# Designing a minibinder against a DUF488 domain-containing protein

The surface this binder covers is a mostly helical patch of a DUF488 domain-containing protein from a Candidatus Bathyarchaeota archaeon, with both charged and hydrophobic side chains. The binder is a helical miniprotein of 75 residues.

Target sequence: MPIFTTYLSYLKKFDYNPLKIFPTSLESTLIYYVMRDRGNNEVAPDELILAMVKRKDISWESYCRHYEDKLVMPRAQEWMQKRAEESKQGHNVILVCFEKSPQQCHRRLLAEAISKQFGADYKGELTLYQ

Starting binder: QKRVFSAAQKAALRREFLRRKRERLRRRFARAGMSDADIREYLASPALEKVLNMIFDSALEDMEENDVEFEEFFQ

Folding the sequences together gives this model.
């Protein structure tokens, strides 16, 4: 039931190939790019709010509250539920964004929300398991 | 510095938090193109209420543990 988070350049070590990340897994590894405009905008941060936190016009805490409102939207909830179900069925689910550090990155907030709301097992950064 | 809220205070904070959160979400759902009927149905749904209560539980912890004011959640 694991969900992992990581950053794009870490996946370069595996040639972006999910088969190389968990080669002994019986279920496929599923990679979701959750930065903007990579096919998962339902859970990507709103462009304006992301720009504001990067310019330090709003605090990290305010950014988290705005992103949380995004995740409450019906399409975001459906997206999150699908990821939790894939993890429940035995897939290793990996959420990927650009930032090296998860501390101030939406990928961590998203993984935590999926875990709390839909019962998935968030195991943290993929780097800690390789 | 930790704050202590009574059970009655927590219940009042929860009611107001959910009320204000639903009002903000209504506007966001409308901007996203949801119909008025779909918005009313979703805002009243048990699934959303469960999620909003989880969000409030985290907000309450912030108010108790980190001296966050209620109004900061709506800036």

All structures here are computed, and every change in binding is a prediction rather than a measurement. Each step makes one or more replacements in the parent sequence, meaning the best design so far, and is compared with it.

## 1. A32M/S58P/Q75R

In silico, the A32M/S58P/Q75R variant's affinity declines relative to the starting sequence. In the parent, binder residues A32 (helix 1), S58 (helix 3) and Q75 (the C-terminus) only graze target M73, K116 and H66, respectively. The variant cannot be placed reliably on the target, so its contacts are unknown. Proline may disrupt helix 3, but its effect cannot be separated from the other two. The parent stays.

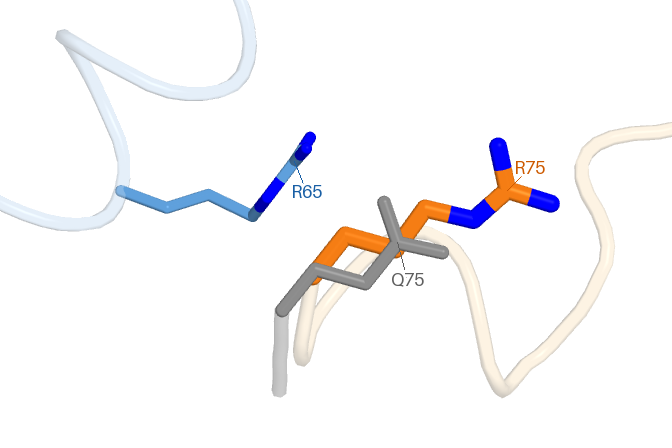
Q75R near target R65, with the old side chain in gray, the new one in orange and target residues in blue. The close-ups each come from a single predicted structure, whose polar contacts are dashed; some don't hold up in repeat predictions, and the text doesn't count them.

## 2. K21R/Y42F/E72K

The K21R/Y42F/E72K variant is predicted to lose affinity for the target. In the parent, binder K21 (helix 1) forms a salt bridge with target D69. Binder Y42 (helix 2) lies against target P74 and hydrogen bonds to the backbone of target V72, while the backbone of binder E72 (helix 4) bonds to target R65. Phenylalanine lacks the hydroxyl for the Y42 bond, a possible cause, though the variant has no dependable binding mode to inspect. It is dropped.

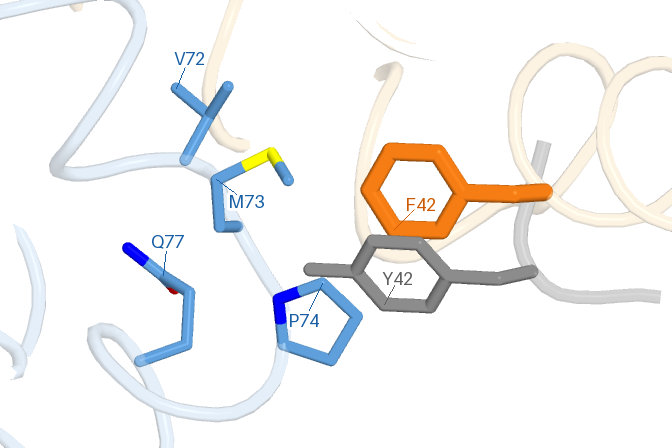
Y42F with target V72, M73, P74 and Q77.

## 3. F29L

Once F29L is introduced, the modelled interaction strengthens greatly. On binder helix 1, F29 touches only target M73, whereas leucine reaches both M73 and P74. A smaller aliphatic side chain seems to fit this hydrophobic spot better than a rigid ring. Elsewhere, the backbone of binder Q75 gains a hydrogen bond to target S62, and binder M34 loses contact with target P74. F29L enters the parent sequence.

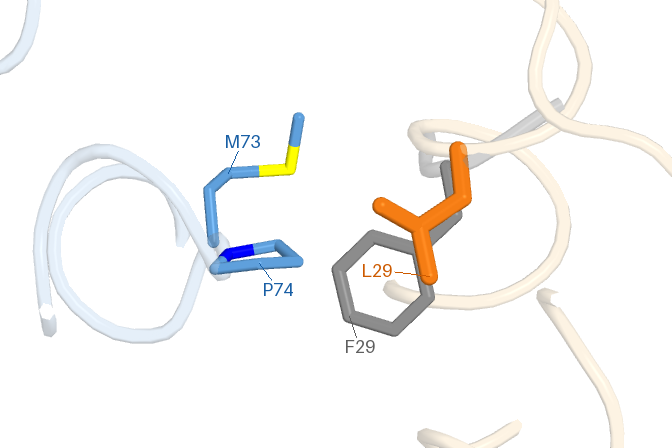
F29L with target M73 and P74.

## 4. K21L/R24K/F73Y

In silico, the K21L/R24K/F73Y variant's affinity falls far below the parent's. Binder K21 and R24, a turn apart on helix 1, both pair with target D69 in the parent. The variant docks differently: L21 finds no lasting partner, K24 pairs with target D37, and binder residue 73 (helix 4) moves from target R65 to F98. Losing the charge at 21 and shortening the side chain at 24 may release the hold on D69. None of the three is kept.

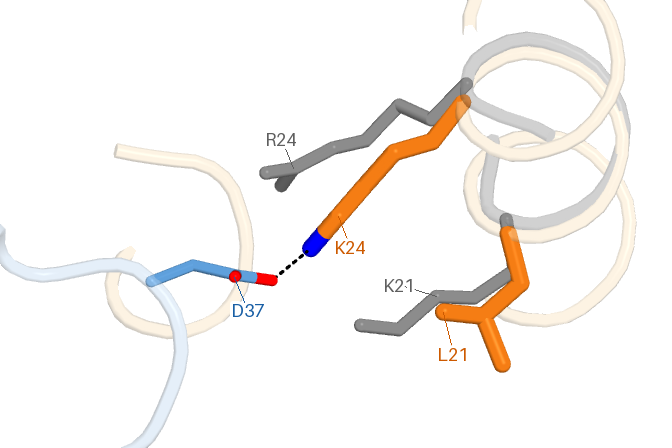
R24K and K21L with target D37, the old binder overlaid on the new pose.

## 5. L29M

The L29M variant is expected to gain affinity for the target. Methionine keeps leucine's contacts with target M73 and P74, and binder M34, in the loop after helix 1, returns to P74. The flexible, unbranched side chain may let both binder residues settle around the proline together. L29M is carried forward.

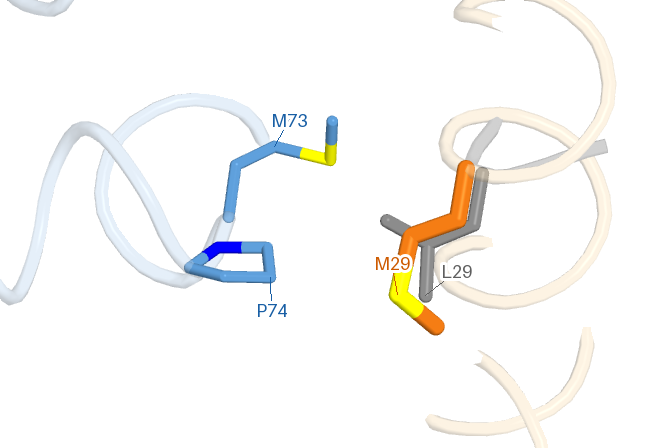
L29M with target M73 and P74.

## 6. M29Y/V51M/I55M

Once M29Y/V51M/I55M is introduced, the predicted interaction weakens sharply. The binder adopts another pose, in which Y29 has lost target M73 and P74. On helix 3, binder residue 51 moves from target Q117 to L48, and residue 55 from target E68 to E47. A bulky ring with a polar tip may suit position 29 poorly, although the two methionines could also contribute. The parent is unchanged.

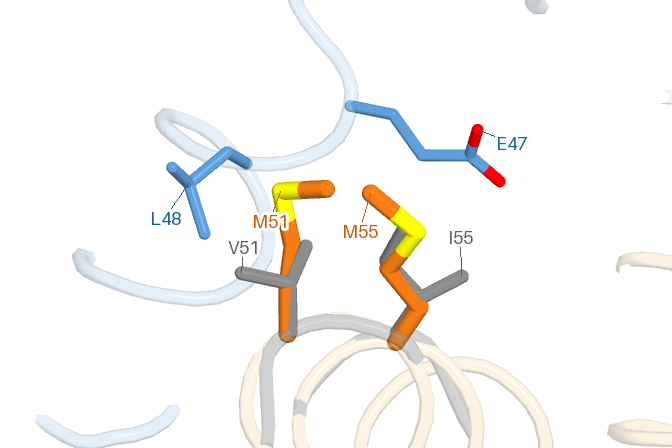
I55M and V51M with target E47 and L48, the old binder overlaid on the new pose.

## 7. Y42W/M54I/F73L

In silico, the Y42W/M54I/F73L variant's affinity improves over the parent's. Binder W42 keeps the hydrogen bond to the target V72 backbone and the contact with P74, and adds M73 and Q77. Tryptophan offers a hydrogen bond donor, as tyrosine does, on a broader ring. On helix 3, binder I54 meets target K116 as well as Q117, which M54 already touches, and binder V51 gains target Q77. Binder L73 only brushes target R65, where F73 rests against it. The credit cannot be divided, and all three replacements join the parent sequence.

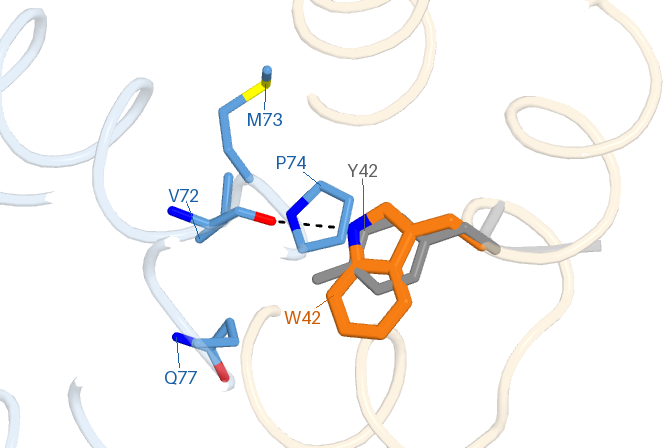
Y42W with target V72, M73, P74 and Q77.

## 8. V51A

The V51A variant is predicted to keep roughly the parent's affinity. Binder V51 sits against target Q77 and Q117, while alanine makes only light contact with these and with target V72. Binder L48 gains a contact with V72, which may offset the lost bulk. V51 is retained.

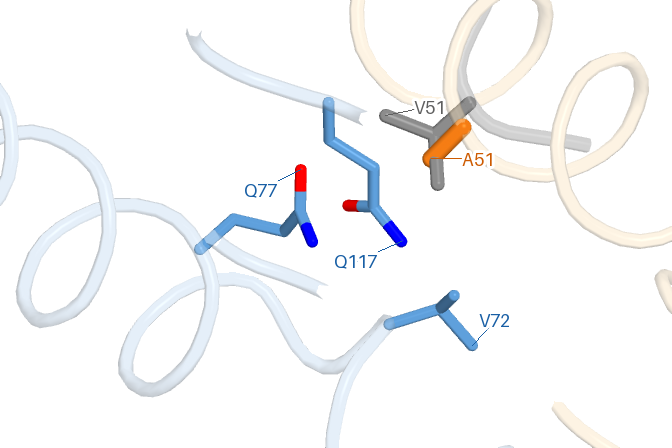
V51A with target V72, Q77 and Q117.

## 9. R24F/R28F/E72D

Once R24F/R28F/E72D is introduced, the computed interaction becomes much weaker. On helix 1, binder R24 loses its salt bridge to target D69, and R28 loses its own to target D46. Both phenylalanines touch D69, and F28 keeps the arginine's contacts with target K70 and M73, but neither can balance an acidic charge. This probably outweighs removing the positive charge next to K70.

Binder D72 preserves the backbone bond to target R65. However, binder L25, M29 and Q75 lose their links to target M73, P74 and S62, respectively. The variant is dropped.

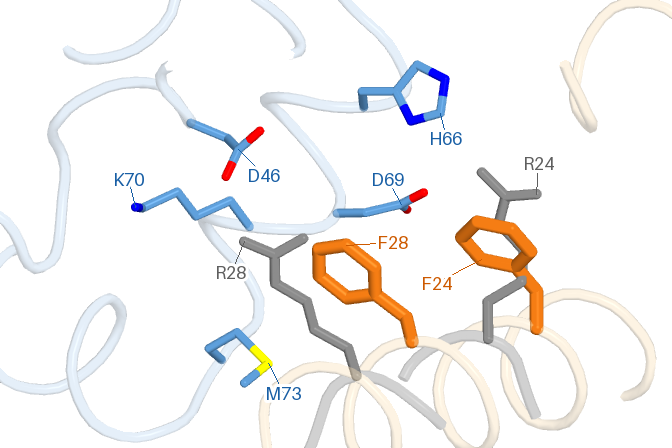
R28F and R24F with target D46, H66, D69, K70 and M73.

## 10. A47Q

In silico, the A47Q variant's affinity is on par with the parent's. Binder A47, on helix 3, makes no consistent contact, and glutamine reaches out to hydrogen bond with target Q77. A bond at the interface edge may gain little because water can satisfy the same groups. A47 stays.

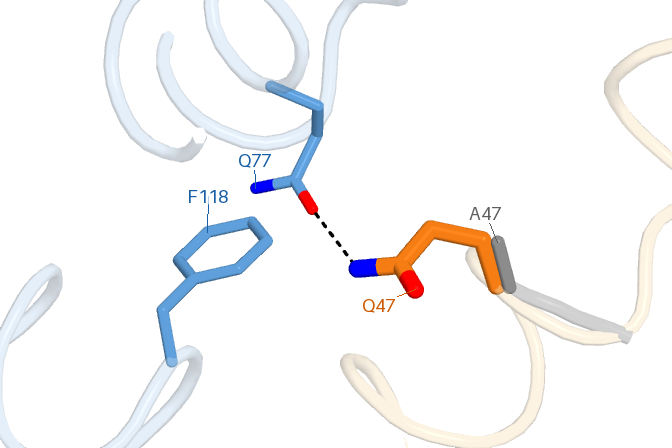
A47Q with target Q77 and F118.

## 11. L25A

The L25A variant is expected to lose much of its affinity. Binder L25, on helix 1, covers target V72 and M73. Alanine holds neither, and the binder shifts. Because this replacement is made alone, it is good evidence that the leucine's hydrophobic bulk anchors the modelled interface. L25 is retained.

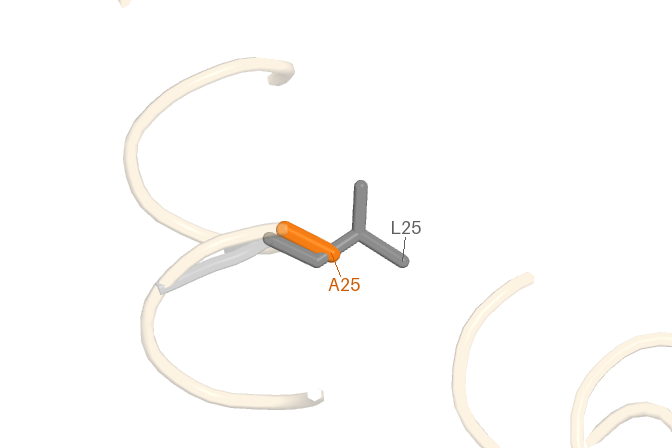
L25A, with the old binder overlaid on the new pose and no target residue near enough to draw.

## 12. A32W/W42L/I55R

Once A32W/W42L/I55R is introduced, the predicted interaction weakens greatly. No trustworthy pose emerges. Leucine at binder position 42 cannot donate the hydrogen bond to target V72 and has less surface for M73, P74 and Q77. The variant also puts a large ring where binder A32 grazes target M73, and a charge where binder I55 meets target E68. Any of these could be responsible, and none is kept.

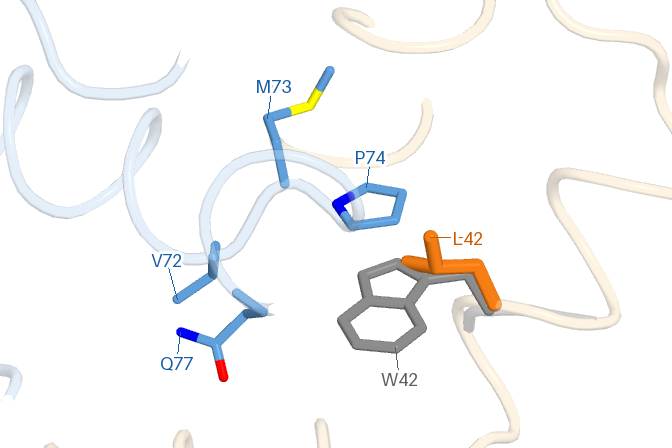
W42L with target V72, M73, P74 and Q77, the variant overlaid on the parent's pose.

## 13. S58Y

In silico, the S58Y variant's affinity about matches the parent's. Binder S58 hardly reaches target K116, whereas tyrosine lies against it. Contact with a flexible surface lysine may simply be worth little. The parent keeps S58.

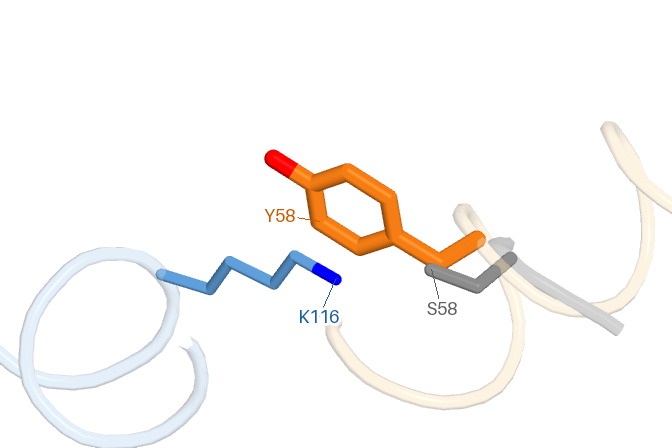
S58Y with target K116.

## 14. M29H

The M29H variant is predicted to suffer a large loss of affinity. Histidine at binder position 29 gives up target M73 and P74, and the binder docks another way. Methionine, leucine and phenylalanine all contact M73 from here, while histidine and the tyrosine of step 6 do not. This suggests that polar groups are especially unwelcome at this spot. M29 stays.

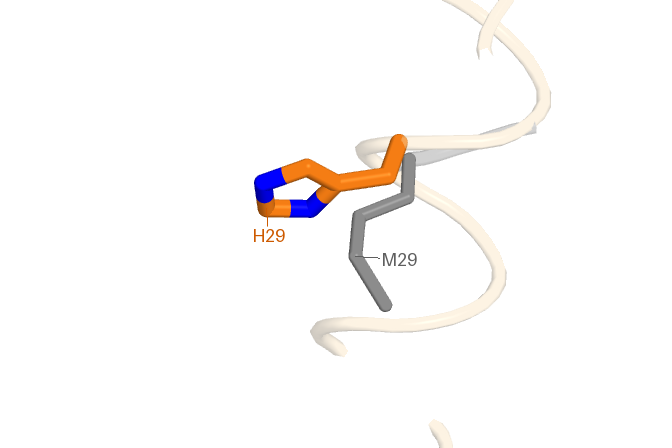
M29H, with the old binder overlaid on the new pose and no target residue within drawing distance.

## 15. L25W/W42H/S58Q

Once L25W/W42H/S58Q is introduced, the modelled interaction is far weaker, and the binder's placement becomes uncertain. Binder W25 may be too large for the space over target V72 and M73. Binder H42 could still donate a hydrogen bond, but has a much smaller ring than tryptophan. S58Q, beside target K116, seems a less likely cause given that tyrosine is tolerated there. The variant is set aside.

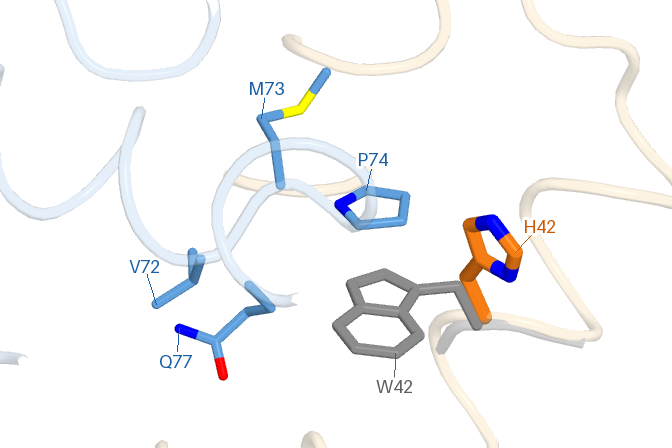
W42H with target V72, M73, P74 and Q77, the variant overlaid on the parent's pose.

## 16. L52M

In silico, the L52M variant's affinity stays level with the parent's. Binder L52, on helix 3, skims target V72, and methionine makes fuller contact. The valine is already covered by binder L25, which may leave little to gain. L52 is retained.

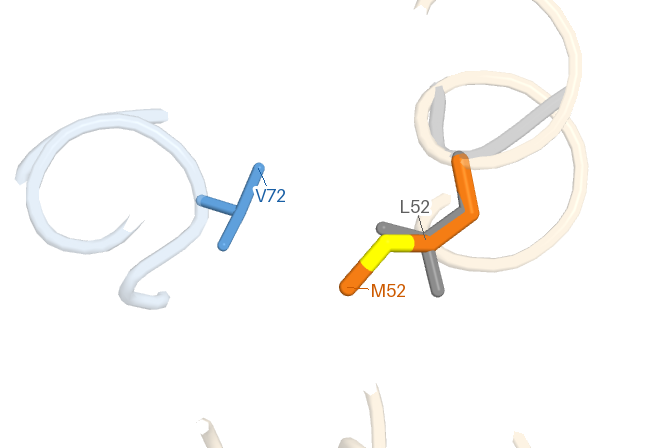
L52M with target V72.

## 17. K21E/R28K/M34F

The K21E/R28K/M34F variant is expected to lose affinity by a wide margin. Its position on the target is unresolved, so any explanation rests on the parent's contacts. Binder E21 would face target D69 with a like charge in place of a salt bridge. Binder K28 may not reproduce the arginine's contacts with target D46, K70 and M73, and binder F34 puts a rigid ring where methionine meets target P74. The parent stands.

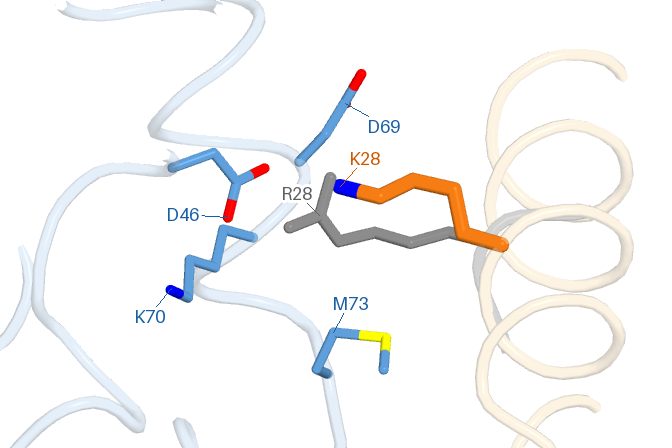
R28K with target D46, D69, K70 and M73, the variant overlaid on the parent's pose.

## 18. E72R

Once E72R is introduced, the predicted interaction persists essentially unaltered. Binder residue 72 keeps its hydrogen bond to target R65, which uses the binder's backbone. The arginine adds a salt bridge to target E61 but also brings positive charge near R65, and the two effects may cancel. This tolerance makes E72K a less likely cause of the loss in step 2. E72 stays.

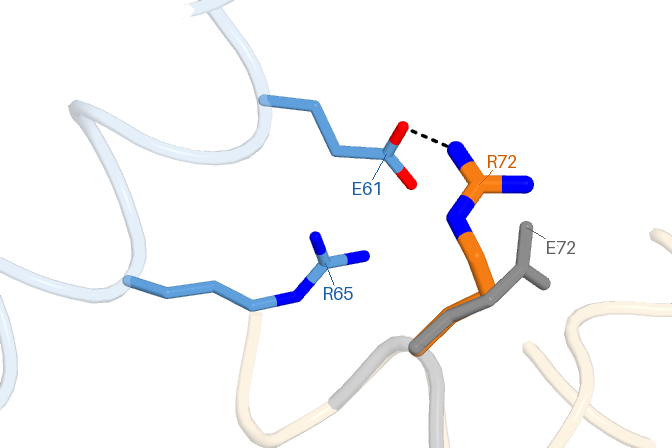
E72R with target E61 and R65.

## 19. L52F

In silico, the L52F variant's affinity is comparable to the parent's. Phenylalanine at binder position 52 turns a glancing contact with target V72 into a closer one. As with methionine, the additional contact brings no clear predicted benefit. L52 is kept.

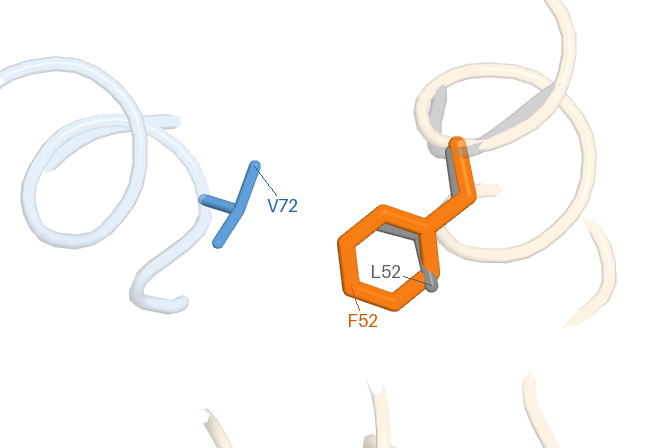
L52F with target V72.

## The final design

The best design is the one from step 7, which carries F29M/Y42W/M54I/F73L relative to the start. Its interface is modelled with confidence, and its predicted binding is far better than that of the starting sequence.

Final binder: QKRVFSAAQKAALRREFLRRKRERLRRRMARAGMSDADIREWLASPALEKVLNIIFDSALEDMEENDVEFEELFQ

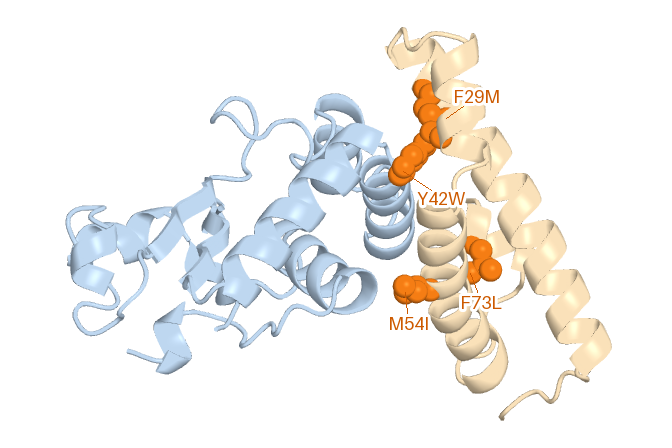
The final complex, with the target in pale blue, the binder in pale orange and the side chains that differ from the start as orange spheres.

## What this target wants from a binder

The predictions favor close hydrophobic cover of target V72, M73 and P74. Binder L25 and M29 supply it, with M34 alongside. Position 29 does best with methionine, then leucine, then phenylalanine. Position 42 appears to suit a large aromatic that can hydrogen bond to the target V72 backbone, with tryptophan in the best design.

Beside this core, the models favor positive side chains: binder K21 and R24 for target D69, and binder R28 for target D46. The evidence for these and for position 42 comes from combined replacements, so individual contributions remain uncertain.

Binder V51, I54 and I55 add contacts with target Q77, K116, Q117 and E68, and the backbones of binder E72 and Q75 bond to target R65 and S62. Binder positions 47, 51, 52, 58 and 72 tolerate the single replacements tried, with no clear predicted gain even when contacts are added.

The predictions argue most directly against shrinking binder L25 to alanine or placing a polar ring at 29. They also caution against removing the positive charges at 21, 24 and 28, or the large hydrogen-bonding ring at 42.